The target was bacterial 7,8-dihydroneopterin aldolase, an enzyme of folate synthesis. Its site comprised two stretches of helix and loop, and the binder was a nanobody, numbered here sequentially rather than by an antibody scheme.

Target sequence: MDKILLNNMCFYGYHGVLPEETKLGQKFFIDMEIFLDLEAAGRTDDIAKSISYAEVFEIVKEVTQGEPYQLIEALAHGIAKRVLSTYNSIDSVLVRVKKPEAPVPGSYDYFGVEIVRRQNG

Starting nanobody: QVQLQESGGGLVQAGGSLRLSCAASGSISSFYFVGWYRQAPGKEREFVAAIIAGKFIYYRDSVKGRFTISRDNAKNTVYLQMNSLKPEDTAVYYCAARKGPNPDDGPYWGQGTQVTVSS

In silico complex, binder last:
């Protein structure tokens, strides 16, 4: 299945349960893969047969910078549901939320979640 | 129900300019997609330019830098400024609009206006 990629979208947010998260905030990095048939758009070079990733970016921004969630699973779910409800031509979406600055002592690149949601699943 | 009416077509020499207008009977600010397509004799209709969600602008590669799409919400009108016209731009130009991001939200089509570019 073809897909549209939106990788490493960075937003400052207050998701979480610890005071360091809810009061100070941190950077969240969002990856998204949107699965849909892109054959007609590719053949015709017609944006009306695809989905504007610029508009999707604004949706992700709005959800990520909106009301905070306690769990990044809920943030990822909220992003996925918003995109699926907006574009009925999407088969499924993959959403990854990354917390490289999570307040957990240690050395790592990031903790995060990755979810997949289907248009009717 | 929305009606779209194109105007501004005509005959022009290669290298010349035309501005097409598309007047809408309803509020154009409420449309998700407004744009222009064209169809030359014996060819399929092809995408030319569009404004999506009121701000994201897209062009067919062959017209980038020569054509400019714009809109005036107060006049309920979409424009296509066509500069440096070439004979291959000869076609009937159609205005299109869609109320939402999904195929079931339209499109609405105008009747078309002829643009002929002489060499």
């Amino acid at each position: 299945m073809d897909k549209i990629l939106l990788n490493n979208m960075c937003f400052y947010g207050y998701h979480g349960v610890l005071p360091e998260e809810t009061k100070l905030g941190q950077k969240f990095f969002i990856d998204m893969e949107i699965f849909l048939d892109l054959e007609a758009a590719g053949r015709t070079d017609d944006i009306a047969k695809s989905i504007s990733y610029a508009e999707v970016f604004e949706i992700v921004k709005e959800v990520t910078q909106g009301e905070p969630y306690q769990l990044i699973e809920a943030l990822a779910h909220g992003i996925a549901k918003r995109v699926l409800s907006t574009y009925n031509s999407i088969d499924s979406v993959l959403v990854r939320v990354k917390k490289p600055e999570a307040p957990v002592p240690g050395s790592y690149d990031y903790f995060g979640v990755e979810i997949v949601r289907r248009q009717n699943g | 129900q929305v009606q779209l009416q194109e105007s501004g077509g005509g005959l022009v020499q290669a290298g010349g300019s035309l501005r097409l207008s598309c007047a809408a009977s309803g509020s154009i600010s409420s449309f998700y997609f407004v744009g222009w397509y064209r169809q030359a004799p014996g060819k399929e209709r092809e995408f030319v330019a569009a404004i999506i969600a009121g701000k994201f602008i897209y062009y067919r590669d062959s017209v980038k830098g020569r054509f400019t799409i714009s809109r005036d919400n107060a006049k309920n009108t979409v424009y296509l400024q066509m500069n440096s016209l070439k004979p291959e731009d000869t076609a009937v130009y159609y205005c299109a609009a869609r109320k939402g991001p999904n195929p079931d939200d339209g499109p609405y089509w105008g009747q078309g206006t002829q643009v002929t570019v002489s060499s």

However plausible, all structures and binding effects below were computed, not measured.

Initially, the binder's framework residues Y37 and F47 met target D46, while its F47, I52 and Y58 surrounded target I47. Binder F33 lay against target A48, binder Y32 and F56 reached target E55, and CDR3 met target T86, Y87 and N88. Each mutant was made from the best design so far, the incumbent.

## Mutant 1: F56S, D104S

Binding-wise, the F56S/D104S mutant was predicted to be about unchanged, and the incumbent stayed. Binder S56 traded aromatic packing against target A54 and E55 for a hydrogen bond to E55. Binder Y32 lost its own bond to that glutamate while binder A53 gained contact, so gains and losses may have cancelled. Binder position 104 still only grazed target N88.

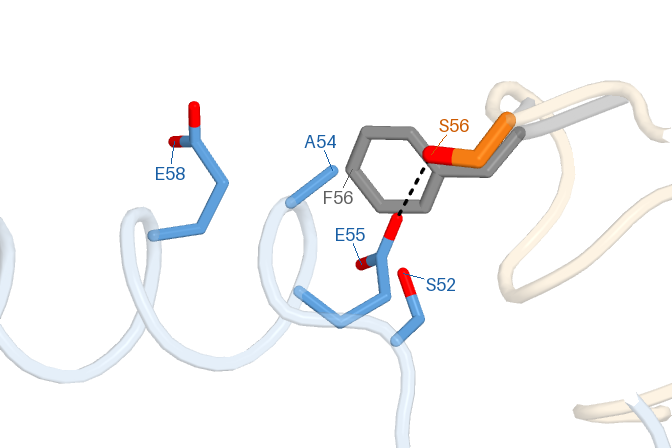
F56S is shown near target S52, A54, E55 and E58, with the old side chain gray, the new one orange and target residues blue. Here and below, any dashes link polar atoms that lie close in one sampled model; the description keeps to bonds found in a majority of the models.

## Mutant 2: F56Y

For predicted binding, F56Y was detrimental and was dropped. Phenylalanine had rested against target A54 and E55, but the mutant could not be placed reliably. The added hydroxyl may have been hard to accommodate.

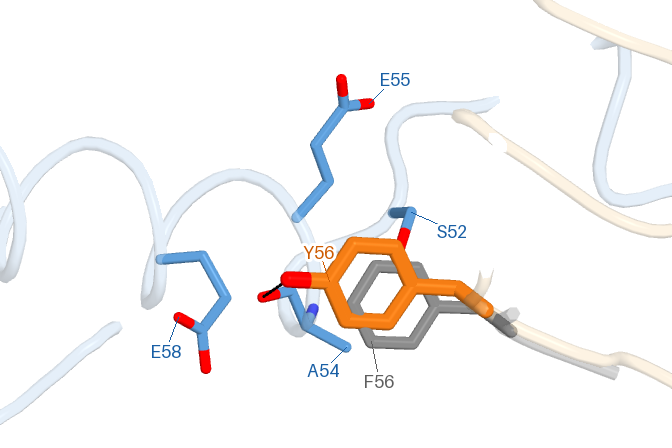
F56Y is shown near target S52, A54, E55 and E58.

## Mutant 3: Y32W, F56L, N102R

With Y32W, F56L and N102R, modelled binding went down, and none was kept. They replaced side chains that had hydrogen-bonded to target E55, packed against target A54 and E55, and bonded to the backbone of target T86 and N88, respectively. No dependable pose emerged, and no single mutation could be blamed.

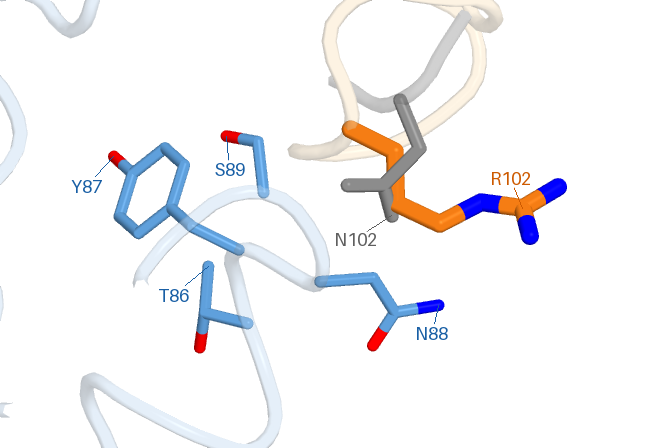
N102R is shown beside target T86 to S89.

## Mutant 4: F31L

Taken alone, F31L was predicted to bind more tightly and became the incumbent. Neither side chain at this CDR1 position touched the target consistently, so contacts did not explain the gain.

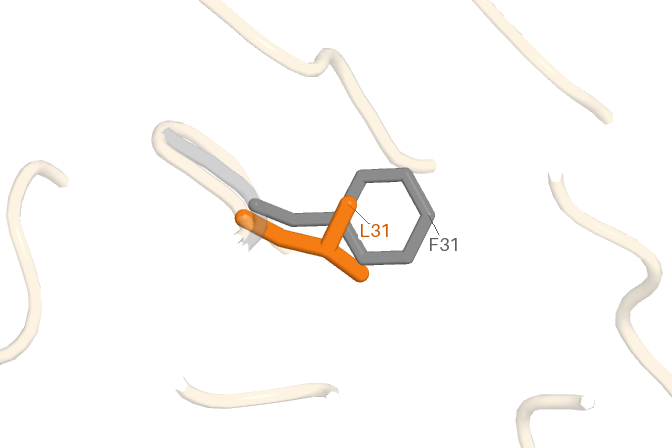
F31L is shown with no target residue close enough to draw.

## Mutant 5: N102D

In computed binding, the N102D mutant was severely impaired and was discarded. Asparagine had hydrogen-bonded to the backbone of target T86 and N88. Aspartate's charged side chain cannot donate such bonds, which may have mattered in this background, though the pose was too uncertain to tell.

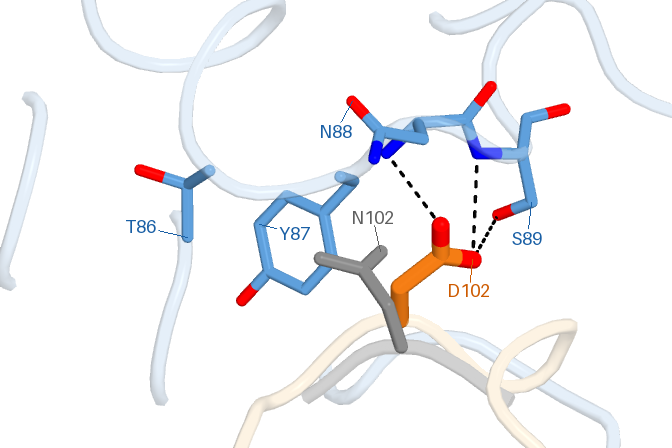
N102D is shown beside target T86 to S89.

## Mutant 6: I52L, N102D, D104N

For modelled binding, combining I52L, N102D and D104N was highly detrimental, so the incumbent stood. Binder I52 had packed against target I47, while binder N102 and D104 lay by target N88. The mutant had no credible placement, and the two added mutations failed to rescue N102D.

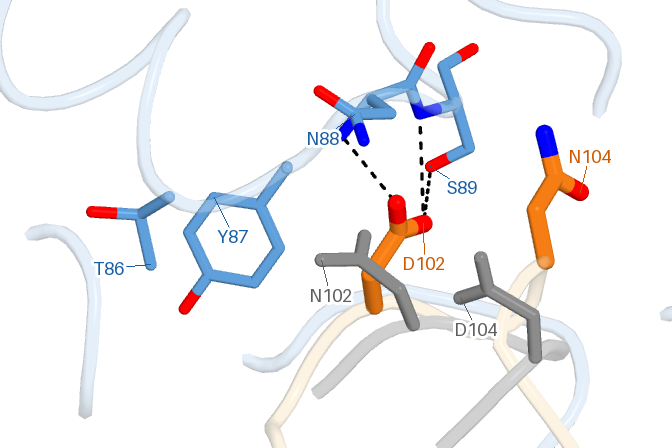
N102D and D104N are shown beside target T86 to S89.

## Mutant 7: A50V, A53Y, P103L

With A50V, A53Y and P103L, predicted binding fell sharply, and all were dropped. Binder A50 had made no lasting contact, while binder A53 and P103 had only brushed target E55 and N88, respectively. Extra bulk in CDR2 or loss of proline's rigidity might have been responsible, but no reliable pose was available to check.

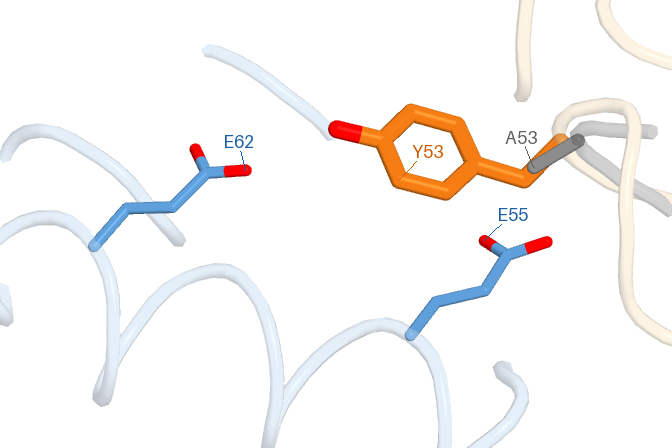
A53Y is shown near target E55 and E62.

## Mutant 8: D104R

On its own, D104R was expected to bind far less tightly than the incumbent and was rejected. Aspartate had merely skimmed target N88, and the mutant's pose was unresolved. So slight a contact did not explain the loss, though arginine's length or positive charge might have.

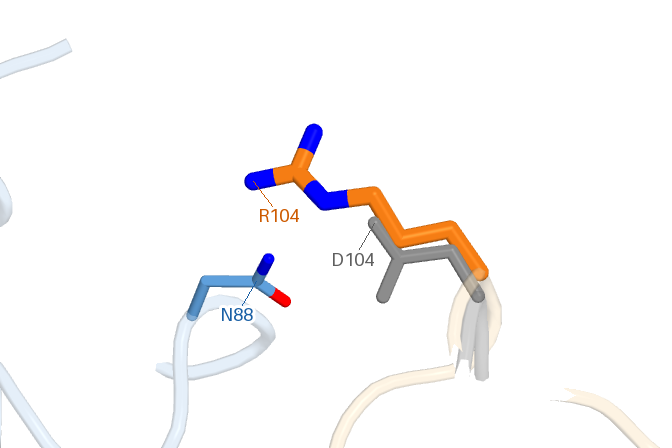
D104R is shown near target N88.

## Mutant 9: Y32H, D104N

Binding-wise, the Y32H/D104N mutant was predicted to be improved, and both mutations were carried forward. Histidine, a smaller polar ring, preserved tyrosine's hydrogen bond and packing with target E55. Asparagine removed a negative charge while still only grazing target N88. These unchanged contacts revealed neither the cause nor which mutation mattered.

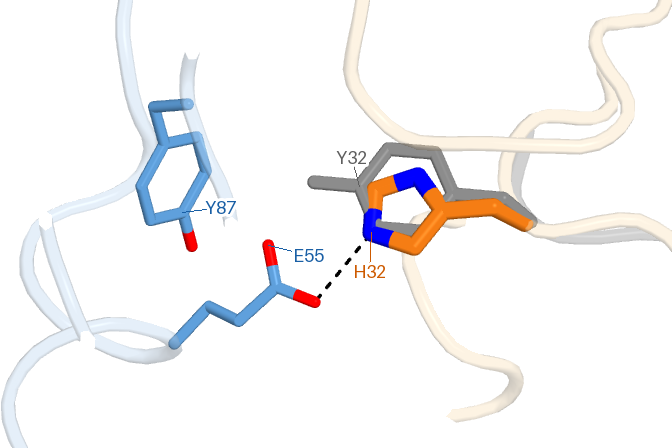
Y32H is shown near target E55 and Y87.

## Mutant 10: K55F, F56Y, N102S

For computed binding, K55F, F56Y and N102S together were strongly detrimental and were not kept. They removed a positive charge near target E58, repeated the substitution of mutant 2, and shortened the side chain bonded to the backbone of target T86 and N88. Any could have contributed, and no trustworthy pose resulted.

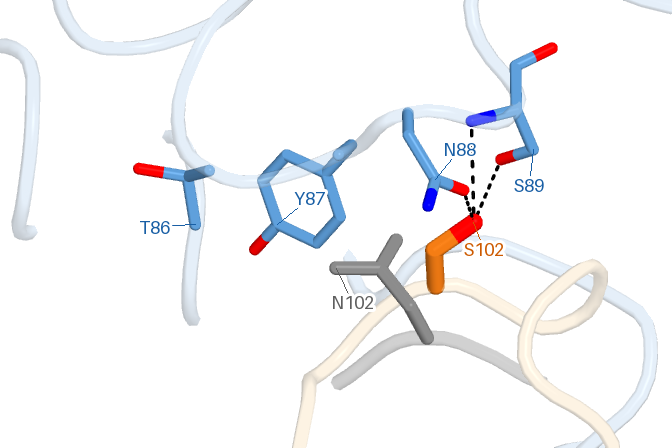
N102S is shown beside target T86 to S89.

## Mutant 11: I52L

With I52L, predicted binding went down, leaving the incumbent in place. Isoleucine had packed against target I47, whereas leucine only brushed target S52 and E55. Moving the side chain's branch point apparently cost a hydrophobic contact in this background.

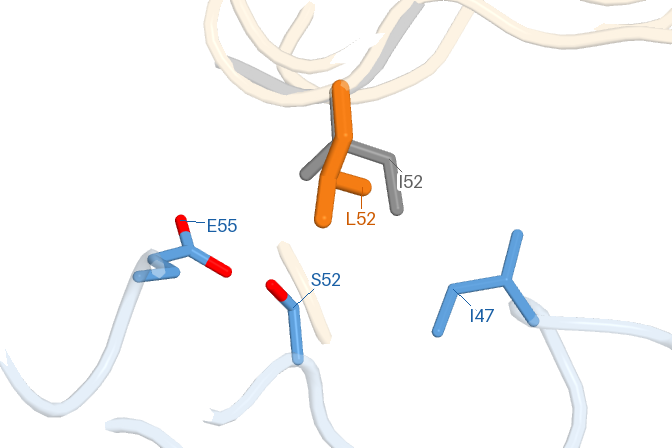
I52L is shown near target I47, S52 and E55.

## Mutant 12: I52L, N102D, P107L

Taken together, I52L, N102D and P107L were predicted to tighten binding, giving a new incumbent. Binder L52 now packed against target I47 and E55. Binder D102 lay against target Y87 and N88, hydrogen-bonding to the backbone of N88 and S89 and to the S89 side chain. Backbone amides and a hydroxyl are natural partners for a carboxylate.

The neighbouring contacts shifted too: binder P101 left target T86, and binder P103 gained target K49, I51 and S89. Binder position 107 made no steady contact before or after, so P107L may have acted by reshaping CDR3. However, this design differed from mutant 6 by both Y32H and P107L, and P107L was never tested alone.

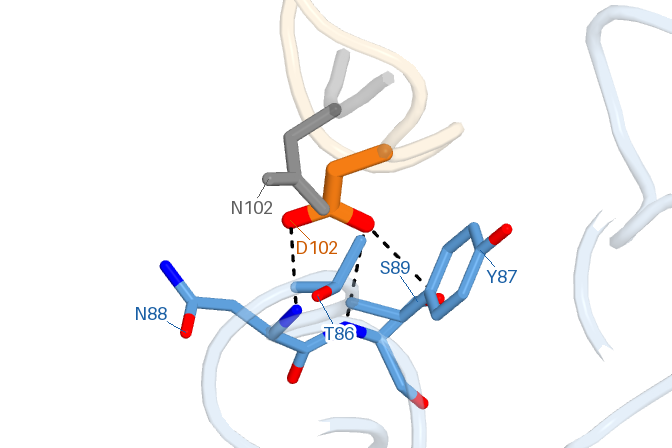
N102D is shown with target T86, Y87, N88 and S89.

## Mutant 13: R98Y, D102H

In modelled binding, the R98Y/D102H mutant was greatly impaired and was set aside. Binder R98 had hydrogen-bonded to the backbone of target A48, and binder D102 to target N88 and S89. Both anchors were plausibly disrupted, though the mutant could not be positioned with confidence.

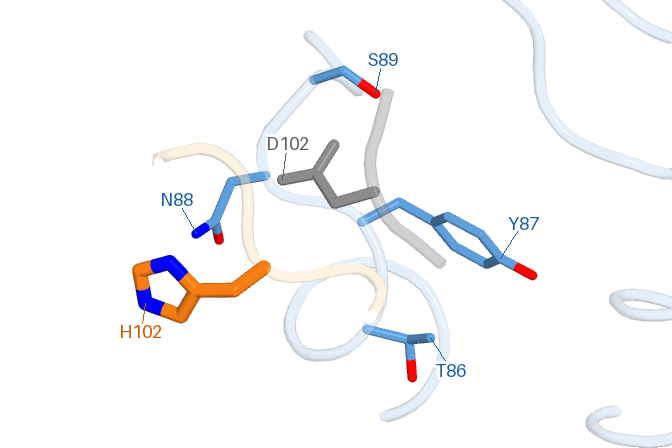
D102H is shown laid onto the earlier design's pose, beside target T86 to S89.

## Mutant 14: R98L

For predicted binding, R98L was highly detrimental and was rejected. No settled pose emerged, but leucine's side chain cannot reproduce arginine's hydrogen bond to the target A48 backbone. This suggested that losing the arginine could also have been enough to account for mutant 13.

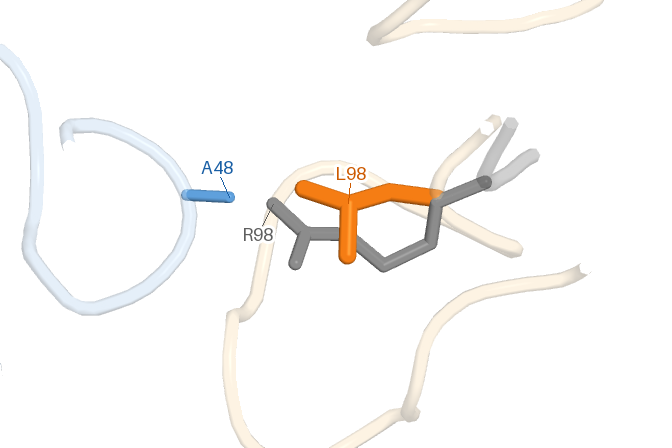
R98L is shown near target A48.

## Mutant 15: L52F, F56M, Y58I

With L52F, F56M and Y58I, computed binding dropped steeply, and the incumbent remained. Binder F52 and I58 still touched target I47, but isoleucine lacked tyrosine's hydrogen bond to target S52. Binder M56 lost the packing against target A54 and E55, and binder F47 lost target D46. New contacts from binder F52 to target S52 and binder A53 to target E55 seemingly could not compensate.

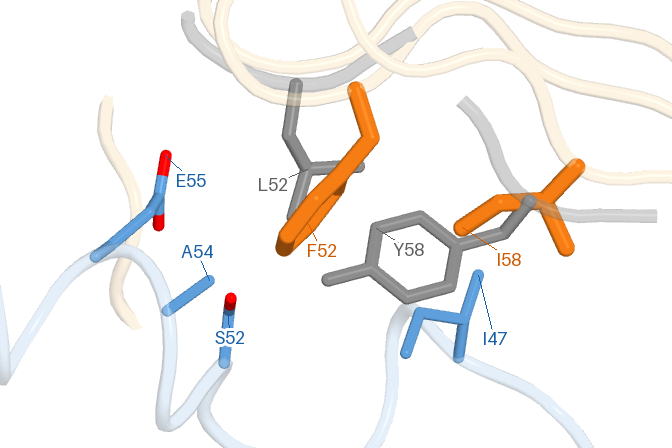
L52F and Y58I are shown near target I47, S52, A54 and E55.

## Mutant 16: H32A, N104Q

As a pair, H32A and N104Q were expected to leave binding about as tight as the incumbent's, and were not adopted. Alanine gave up the hydrogen bond to target E55, while the longer glutamine added one to the target S89 backbone. Binder A53 and P103 also gained contact with target E55 and S50, respectively, so the effects may have balanced.

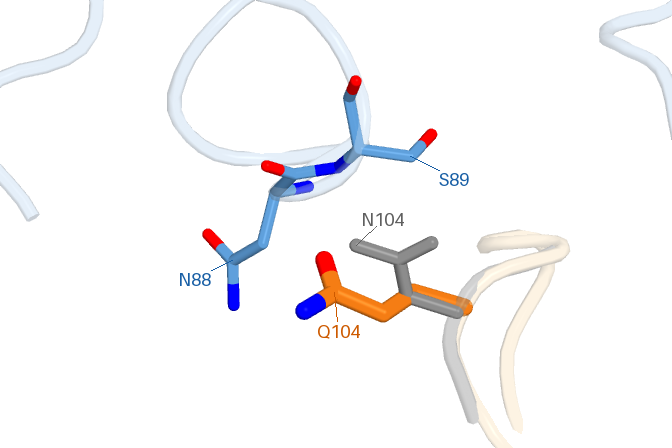
N104Q is shown near target N88 and S89.

## The final design and the target's preferences

Mutant 12 was the best overall, carrying F31L, Y32H, I52L, N102D, D104N and P107L. Its predicted binding was far better than the starting design's, with moderate confidence in the modelled interface.

Final nanobody: QVQLQESGGGLVQAGGSLRLSCAASGSISSLHFVGWYRQAPGKEREFVAAILAGKFIYYRDSVKGRFTISRDNAKNTVYLQMNSLKPEDTAVYYCAARKGPDPNDGLYWGQGTQVTVSS

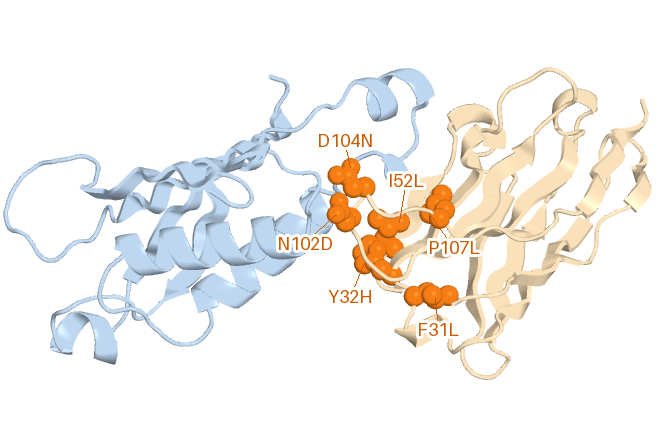
The whole final complex is shown with the target pale blue, the binder pale orange and side chains that differ from the start as orange spheres.

The predictions favored hydrophobic cover for target I47 and A48, supplied by binder F33, F47, L52 and Y58, with hydrogen bonds from binder Y37 and Y58 to target D46 and S52. Binder F33, Y37 and F47 were never varied. Near target A54 and E55, the favored design had phenylalanine at binder position 56 and a hydrogen-bonding ring at 32, although serine and alanine, respectively, were tolerated in double mutants. Leucine was preferred to phenylalanine at binder position 31, despite making no steady contact.

In CDR3, the predictions favored arginine at 98 for the target A48 backbone and a small hydrogen-bonding residue at 102, flanked by prolines, for the target loop around N88. Neutral polar side chains suited binder position 104. The clearest mutations to avoid were R98L, D104R and F56Y. I52L and N102D were each unfavorable alone, and were favored only together, in a binder that also carried H32 and L107.